Target: lipoprotein LpqN from Arthrobacter (the sequence may cover one domain of it): MAGWVTRTIRPPLEVAVRAPAGWERVDVEHTELVLALAGMPAGVFRPSFVVVSYFSEEPLPQIALRAAEEAQQEYEDPLLISSEYLEHFGRAGRRIEFTYRIGETTVFVRRWILKLESRCLDVIASSTVGQVPLVRGAFDAMFSSLAWESAAA
Starting design, a 65-residue minibinder and the first incumbent: DALNDAIRKFVEKFIETIDDEEIAQRIVPRVIIALLPGALNIGDEEELDEFIDDVLDVIDEAEEN

Backbone model:
């Protein structure tokens, strides 16, 4: 069984993030980058910072609206906290915060969606609500350092 | 690697479930983002498979509405 749909002769986008000590890369297909906190004990939720990209010609407000609608459908007990406009290196985006539940665990999500020319960068930082004070600074630093470059054709 | 095998299986089933490959491929990255926080915390292969099946069931039900 071959890889089905990949336009993988050349990657269309390369991303870079500076991570604090203690974070390690996890190789995950269909993502640009996954960083997760290393050394978490068994049974303790592992905070993660995930970057994906996808082609989209839709305006940012429509993308943000659909992201919120999908959260209602794809998450258990979702609670939207905020949705704010932002700019990062001159690109418009939204910062969305919400919680949802995995079993007995409440997960806090800070999600950044950046509108590039024909693509979006979609960044999701997840932790338990109890972990937020420990990881918020790291997530903010990681997003602040987020850079990208289109690979040459 | 059990995680990437599970993700590969998920993506294949997800595309078949949506019954529109172009639409499915545009939203795969977004669904992967929703999947990963749970999947990263599941070490047991059978548990991971069950999690994937549960997510696919939820998507299937949402599609019917």
């Amino acid at each position: 069984m071959a890889g089905w749909v990949t336009r993988t002769i050349r990657p269309p986008l390369e991303v870079a993030v500076r991570a604090p000590a203690g974070w390690e890369r996890v190789d995950v297909e269909h993502t640009e980058l996954v960083l997760a906190l290393a050394g978490m004990p068994a049974g303790v939720f592992r905070p993660s910072f995930v970057v994906v990209s996808y082609f989209s010609e839709e305006p940012l407000p429509q993308i943000a609206l659909r992201a919120a609608e999908e959260a209602q459908q794809e998450y258990e007990d979702p609670l939207l906290i905020s949705s704010e406009y932002l700019e990062h290196f001159g690109r418009a985006g939204r910062r969305i915060e919400f919680t949802y539940r995995i079993g007995e665990t409440t997960v806090f999500v800070r999600r950044w969606i950046l509108k590039l020319e024909s693509r979006c960068l979609d960044v999701i930082a997840s932790s338990t609500v109890g972990q937020v004070p420990l990881v918020r600074g790291a997530f903010d630093a990681m997003f602040s350092s987020l850079a990208w470059e289109s690979a040459a054709a | 690697d059990a995680l990437n095998d599970a993700i590969r299986k998920f993506v294949e089933k997800f595309i078949e479930t949506i019954d529109d490959e172009e639409i499915a491929q545009r939203i795969v990255p977004r669904v992967i983002i929703a999947l990963l926080p749970g999947a990263l915390n599941i070490g047991d292969e059978e548990e991971l498979d069950e999690f994937i099946d549960d997510v696919l069931d939820v998507i299937d039900e949402a599609e019917e509405n």

Every structure and every change in binding reported here is computed: the outcomes reflect how a structure prediction model rates the interface of each variant, and nothing has been measured.

The first mutant carries R8N, E12D and K13R, all on the binder's helix 1. Binding to the target after these edits is unchanged, tentatively, so the incumbent stays. In the incumbent, binder Arg8 forms a salt bridge with target Glu29. Asn8 gives that up and hydrogen-bonds to target His30 instead. Asp12 only grazes target Met1, and position 13 has no steady target contact with either side chain. One polar contact replacing another may explain the level prediction.

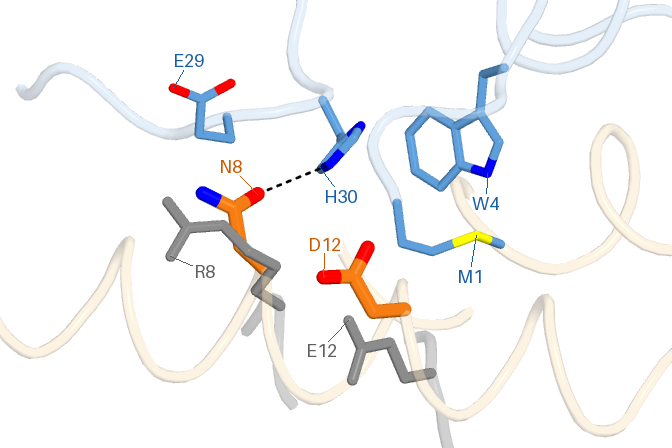
Close-up of R8N and E12D near target Met1, Trp4, Glu29 and His30, with the old side chains gray, the new ones orange and the target's residues blue. Here and below, any dashes link polar atoms that lie close in one sampled model; a bond that most other predictions lack is treated as absent in the text.

The next mutant combines P29Y, R30E and N41I on helix 2. Predicted affinity for this variant goes down, and the incumbent stays. Binder Pro29 packs against target Val52 and Tyr54. Arg30 hydrogen-bonds to Tyr54 and pairs with target Glu70, though it also lies near the like charges of target Arg66 and Arg111. Asn41 packs on target Phe45 and hydrogen-bonds to the backbone of target Arg46. None of the three replacements is placed with confidence. A likely contributor is R30E, which sets a negative charge facing Glu70, but the edits are not separated.

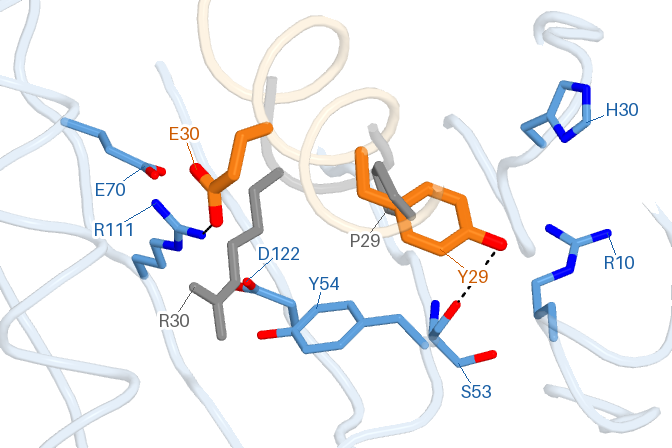
Close-up of R30E and P29Y, with target Tyr54, Glu70, Arg111 and Asp122 among the residues drawn.

I59F is a single edit on helix 3. Scoring it suggests better binding to the target, and it becomes the incumbent. Ile59 has no steady target contact, whereas Phe59 packs against target Glu74. Elsewhere, binder Arg30 turns from target Tyr54 toward the acidic pair, adding a salt bridge with Glu74 to the one with Glu70. The larger phenylalanine probably helps by reaching a surface that isoleucine does not.

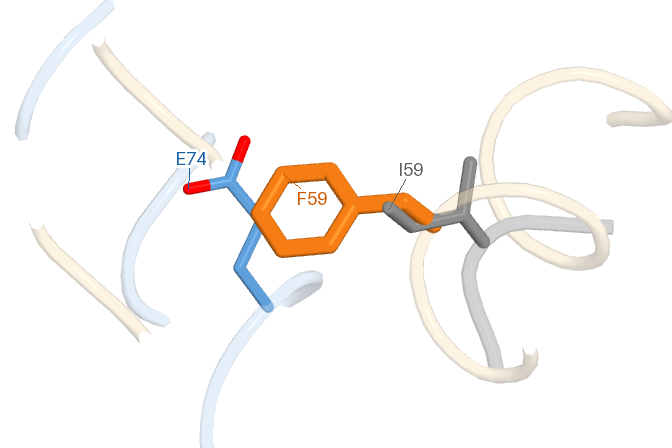
Close-up of I59F beside target Glu74.

I15T on helix 1 is joined by L40F and N41R on helix 2. Binding to the target after these edits is reduced, tentatively, and they are dropped. Thr15 loses the packing of Ile15 on target Val5 and Ile9. Phe40 gains ground, packing on target Val26, Val34, Arg46 and Ser48, which Leu40 touches only lightly. Arg41 still packs on Phe45 and reaches target Ile102, but it no longer hydrogen-bonds to the backbone of Arg46. That lost hydrogen bond may outweigh the extra packing, although the edits are not tested apart.

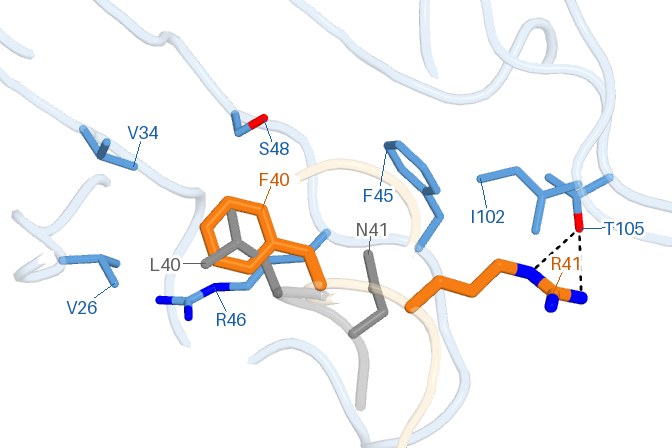
Close-up of L40F and N41R, with target Val26, Val34, Phe45, Arg46, Ser48 and Ile102 among the residues drawn.

E21T and L36Y both fall on helix 2. Predicted affinity for this double mutant goes down by a large margin, and the incumbent stays. Glu21 hydrogen-bonds to target Thr8 and packs on it, while Leu36 lies against target Val28 and Val50. Neither new side chain has a reliable position in the model. Tyrosine is bulkier than leucine and carries a polar hydroxyl, which may sit poorly among valines, but E21T could share the blame.

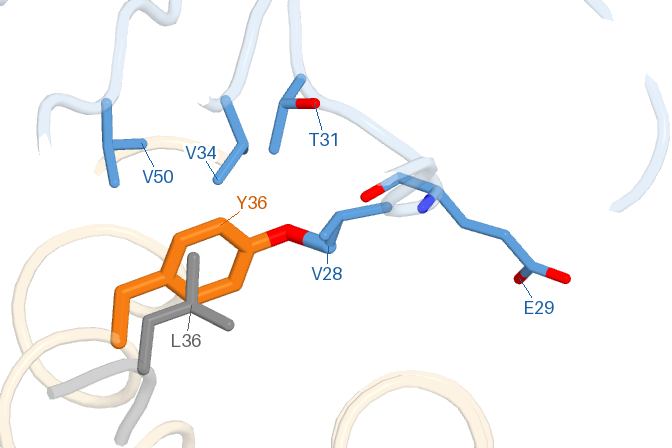
Close-up of L36Y, with target Val28, Val34 and Val50 among the residues drawn.

R8Y and E16W on helix 1 come together with A34L on helix 2. Scoring the trio suggests poorer binding to the target, and it is set aside. Tyr8 has no steady target contact, so the salt bridge from Arg8 to Glu29 disappears. Position 16 makes no steady target contact before or after. Leu34 does extend the interface, packing on Glu70 as well as target Tyr75 and adding a hydrogen bond from its own backbone to Tyr75. The unreplaced polar contact at position 8 is one plausible reason for the predicted drop; no variant isolates it.

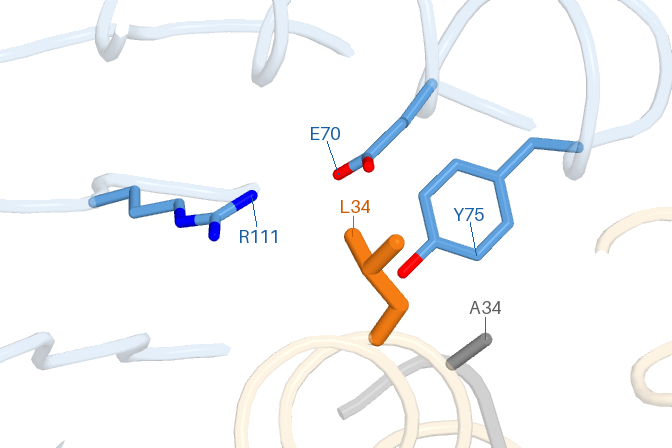
Close-up of A34L near target Glu70, Tyr75 and Arg111.

E21I on helix 2 is paired with F59I, which restores the original isoleucine on helix 3. Binding to the target after these edits is reduced, tentatively, and the incumbent keeps its place. Ile21 still packs on Thr8 but cannot hydrogen-bond to it through its side chain. Ile59 loses contact with Glu74, and Arg30 shifts from Glu74 toward the like charge of target Arg66. This mirrors the gain predicted when Phe59 arrived alone, so losing the phenylalanine probably matters, with E21I as a possible second cause.

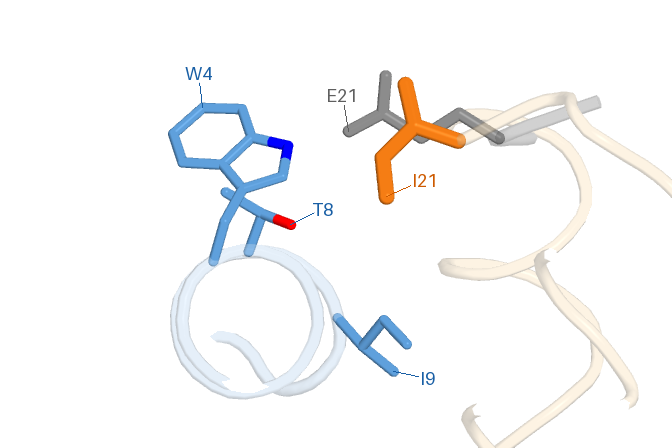
Close-up of E21I near target Trp4, Thr8 and Ile9.

N4Y on helix 1 and P37L on helix 2 form the next mutant. Predicted affinity for this variant goes down sharply, and the edits are not kept. Asn4 hydrogen-bonds to the backbone of target Asp27 and Glu29 and packs on Glu29. Pro37 packs on Phe45 and target Ser126. Both replacements lack a trustworthy placement. Tyrosine is much larger than asparagine and may not fit the same polar site, but P37L is equally untested on its own.

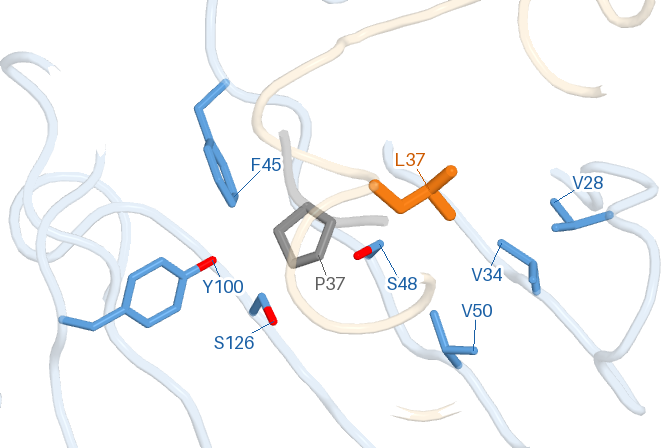
Close-up of P37L, with target Phe45, Val50 and Ser126 among the residues drawn.

I15E on helix 1, I33F on helix 2 and A62E on helix 3 are made together. Scoring this mutant suggests better binding to the target, and it becomes the incumbent. Glu15 swaps packing on Val5 and Ile9 for a hydrogen bond to target Thr6. Phe33 keeps the contacts of Ile33 with Val52 and Ile124 and adds Val50, Arg111 and Asp122. Glu62 packs on Glu74 but brings a like charge close to it. The broader nonpolar surface of Phe33 is the likeliest source of the predicted gain, though the edits are not separated.

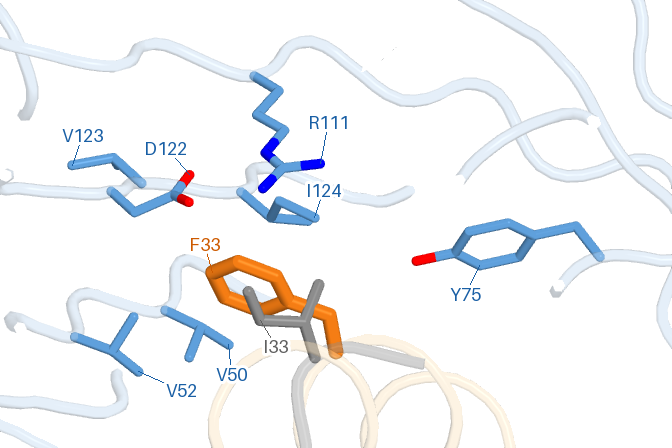
Close-up of I33F, with target Val50, Val52, Arg111, Asp122 and Ile124 among the residues drawn.

L36V on helix 2 is combined with I42M in the loop that follows. Binding to the target after these edits is improved, tentatively, and the pair is carried forward. Val36 is smaller than Leu36 and keeps only the packing on Val50, letting go of Val28 and Val34. Met42 just grazes Ile102. Nearby, Phe33 picks up target Val123, and Pro37 exchanges Phe45 for Ile124. The direct contacts do not account for the predicted gain.

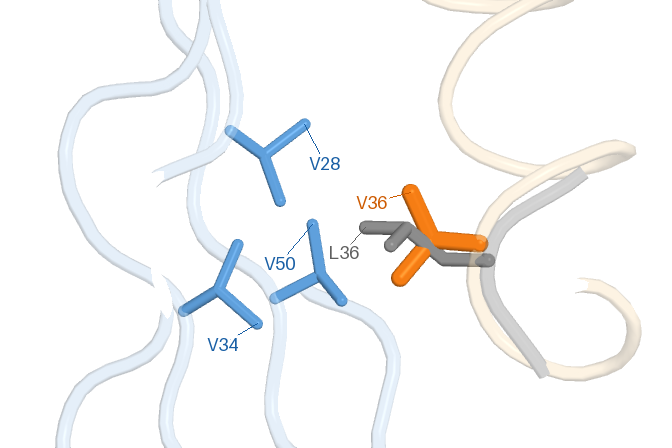
Close-up of L36V near target Val28, Val34 and Val50.

L3K and E15Y on helix 1 are joined by R26M on helix 2. Predicted affinity for this mutant goes down by a large margin, and the incumbent stays. Leu3 lightly touches Val28, and Glu15 lightly touches target Gly3, Trp4 and Thr6. Arg26 forms a salt bridge with target Glu58 while packing on Arg66, a like charge. No confident position emerges for any replacement. Methionine cannot pair with Glu58, which may contribute, but the three edits cannot be told apart.

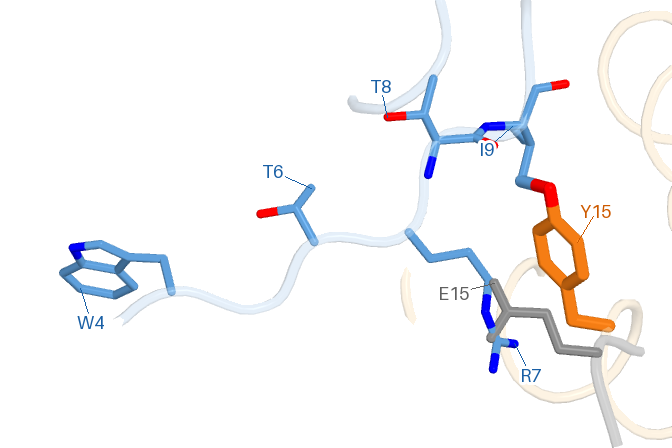
Close-up of E15Y, with target Trp4, Thr6 and Ile9 among the residues drawn.

V11I and E16T on helix 1 accompany I32G on helix 2. Scoring the combination suggests much poorer binding to the target, and it is rejected. Val11 packs on His30, Ile32 packs on His30 and target Thr31, and Glu16 has no steady target contact. The new residues are not confidently placed. Glycine has no side chain to pack with and tends to loosen a helix, so I32G is a reasonable suspect, though not an isolated one.

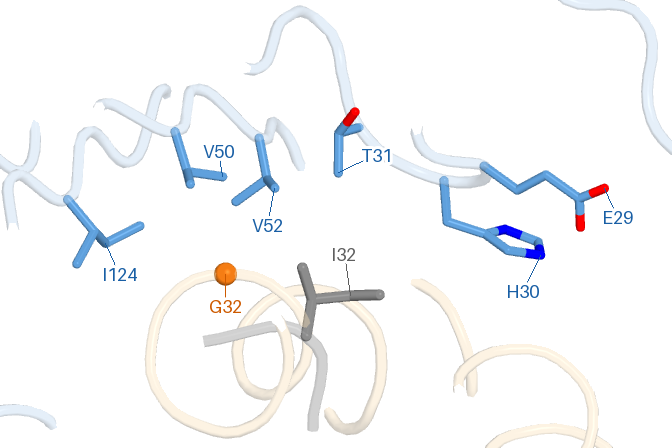
Close-up of I32G, with target His30, Thr31 and Val52 among the residues drawn.

E15S is a single edit on helix 1. Binding to the target after it is unchanged, tentatively, and the incumbent stays. Glu15 only brushes Gly3, Trp4 and Thr6, and Ser15 makes no steady target contact. With so little contact to lose, a level prediction is unsurprising.

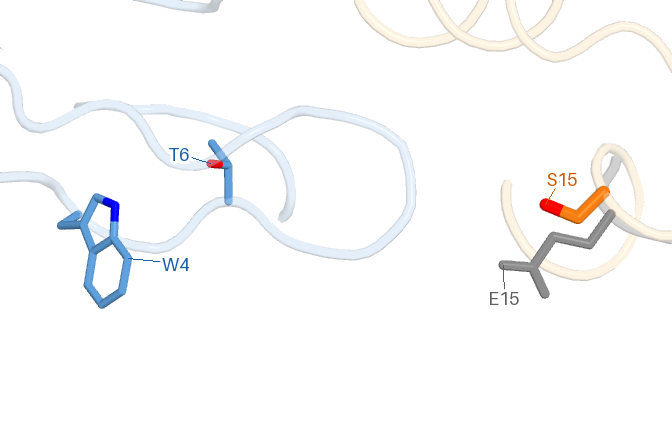
Close-up of E15S near target Trp4 and Thr6.

F33V, L40I and N41M all lie on helix 2. Predicted affinity for this variant goes down, and none of the edits is kept. Val33 still packs on Val52 and Ile124 but gives up Val50, Arg111, Asp122 and Val123. Ile40 touches the target as lightly as Leu40 does. Met41 packs on Phe45 without the hydrogen bond to the backbone of Arg46. The smaller side chain at 33 and the missing polar contact at 41 are both plausible causes, and the mutant does not separate them.

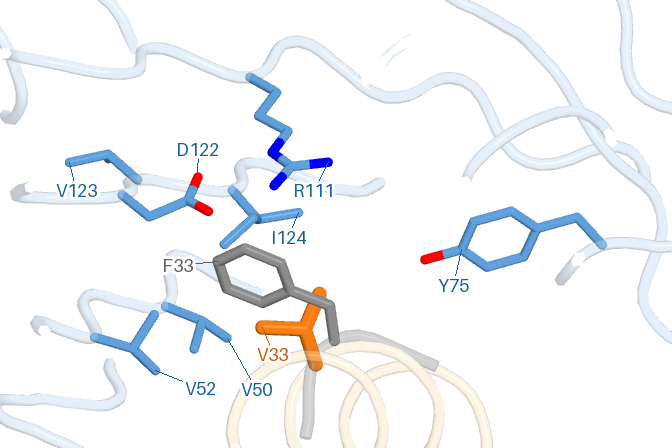
Close-up of F33V, with target Val50, Val52, Arg111, Asp122, Val123 and Ile124 among the residues drawn.

R30Y is a single edit on helix 2. Scoring it suggests much poorer binding to the target, and the incumbent stays. Arg30 holds salt bridges with both Glu70 and Glu74. Tyr30 packs on Tyr54 and Glu70 and hydrogen-bonds to Glu70, but it has no positive charge to offer the two acids. Since nothing else is changed, the predicted drop belongs to this edit, and the lost charge pairing is its likeliest reason.

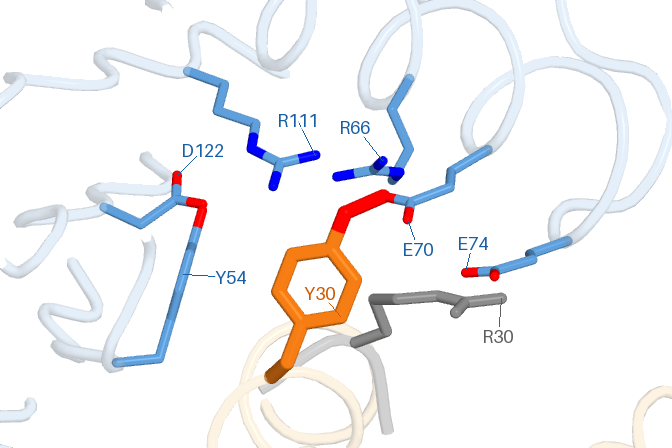
Close-up of R30Y, with target Tyr54, Glu70 and Glu74 among the residues drawn.

F14Q on helix 1, N41S on helix 2 and E62A on helix 3 make up another mutant. Binding to the target after these edits is improved, tentatively, and it becomes the incumbent. Position 14 has no steady target contact with either residue. Ser41 is smaller than Asn41 yet keeps both the packing on Phe45 and the hydrogen bond to the backbone of Arg46. Ala62 removes a negative charge from beside Glu74, which may ease repulsion there, but credit cannot be divided among the three.

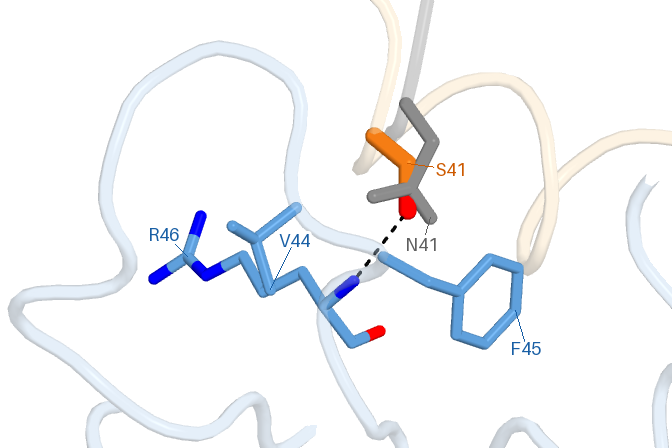
Close-up of N41S near target Val44, Phe45 and Arg46.

That last incumbent is the overall best, with predicted binding far better than the starting design's and a confidently modelled interface. It carries F14Q, I15E, I33F, L36V, N41S, I42M and I59F, with position 62 back to alanine.

Final design: DALNDAIRKFVEKQEETIDDEEIAQRIVPRVIFALVPGALSMGDEEELDEFIDDVLDVFDEAEEN

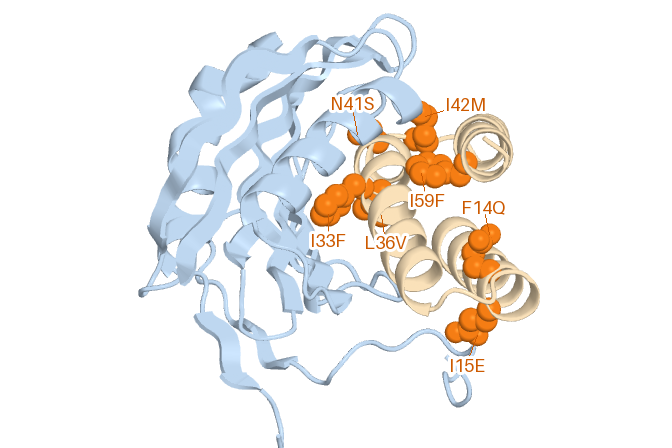
The whole final complex, target pale blue and binder pale orange, with the side chains that differ from the start as orange spheres.

The predictions favor a binder that matches three kinds of surface on this target. Facing Glu70 and Glu74, position 30 needs a positive charge: arginine pairs with both acids, and tyrosine alone in its place gives a much poorer prediction. Position 59 favors phenylalanine, which packs on Glu74 where isoleucine does not reach. A negative charge at 62 looks unnecessary beside Glu74, though that edit was never tested alone.

Over the strand residues Val50, Val52 and Ile124, position 33 appears to want a large aromatic side chain; phenylalanine arrives in a favored combination, and valine in a disfavored one. Position 36 accepts a compact aliphatic residue, while tyrosine appears only in a much poorer pair. Keeping Pro37 and Ile32 is the cautious choice, since their replacements come only in mutants with large predicted losses.

At the edges, polar contacts deserve care. Position 41 seems to need a small polar side chain that hydrogen-bonds to the backbone of Arg46: serine keeps that contact, whereas arginine, methionine and isoleucine all appear in poorer combinations. Asn4 serves the backbone of Asp27 and Glu29 and is best retained. Arg8 pairs with Glu29, but asparagine there, in company, leaves the prediction level, so some polar exchange looks tolerable. Position 15 contributes little, as serine alone changes nothing noticeable. What the predictions disfavor most clearly is giving up the positive charge that faces the acidic helix; bulky or greasy replacements at polar contact sites also fare poorly, though only in combinations.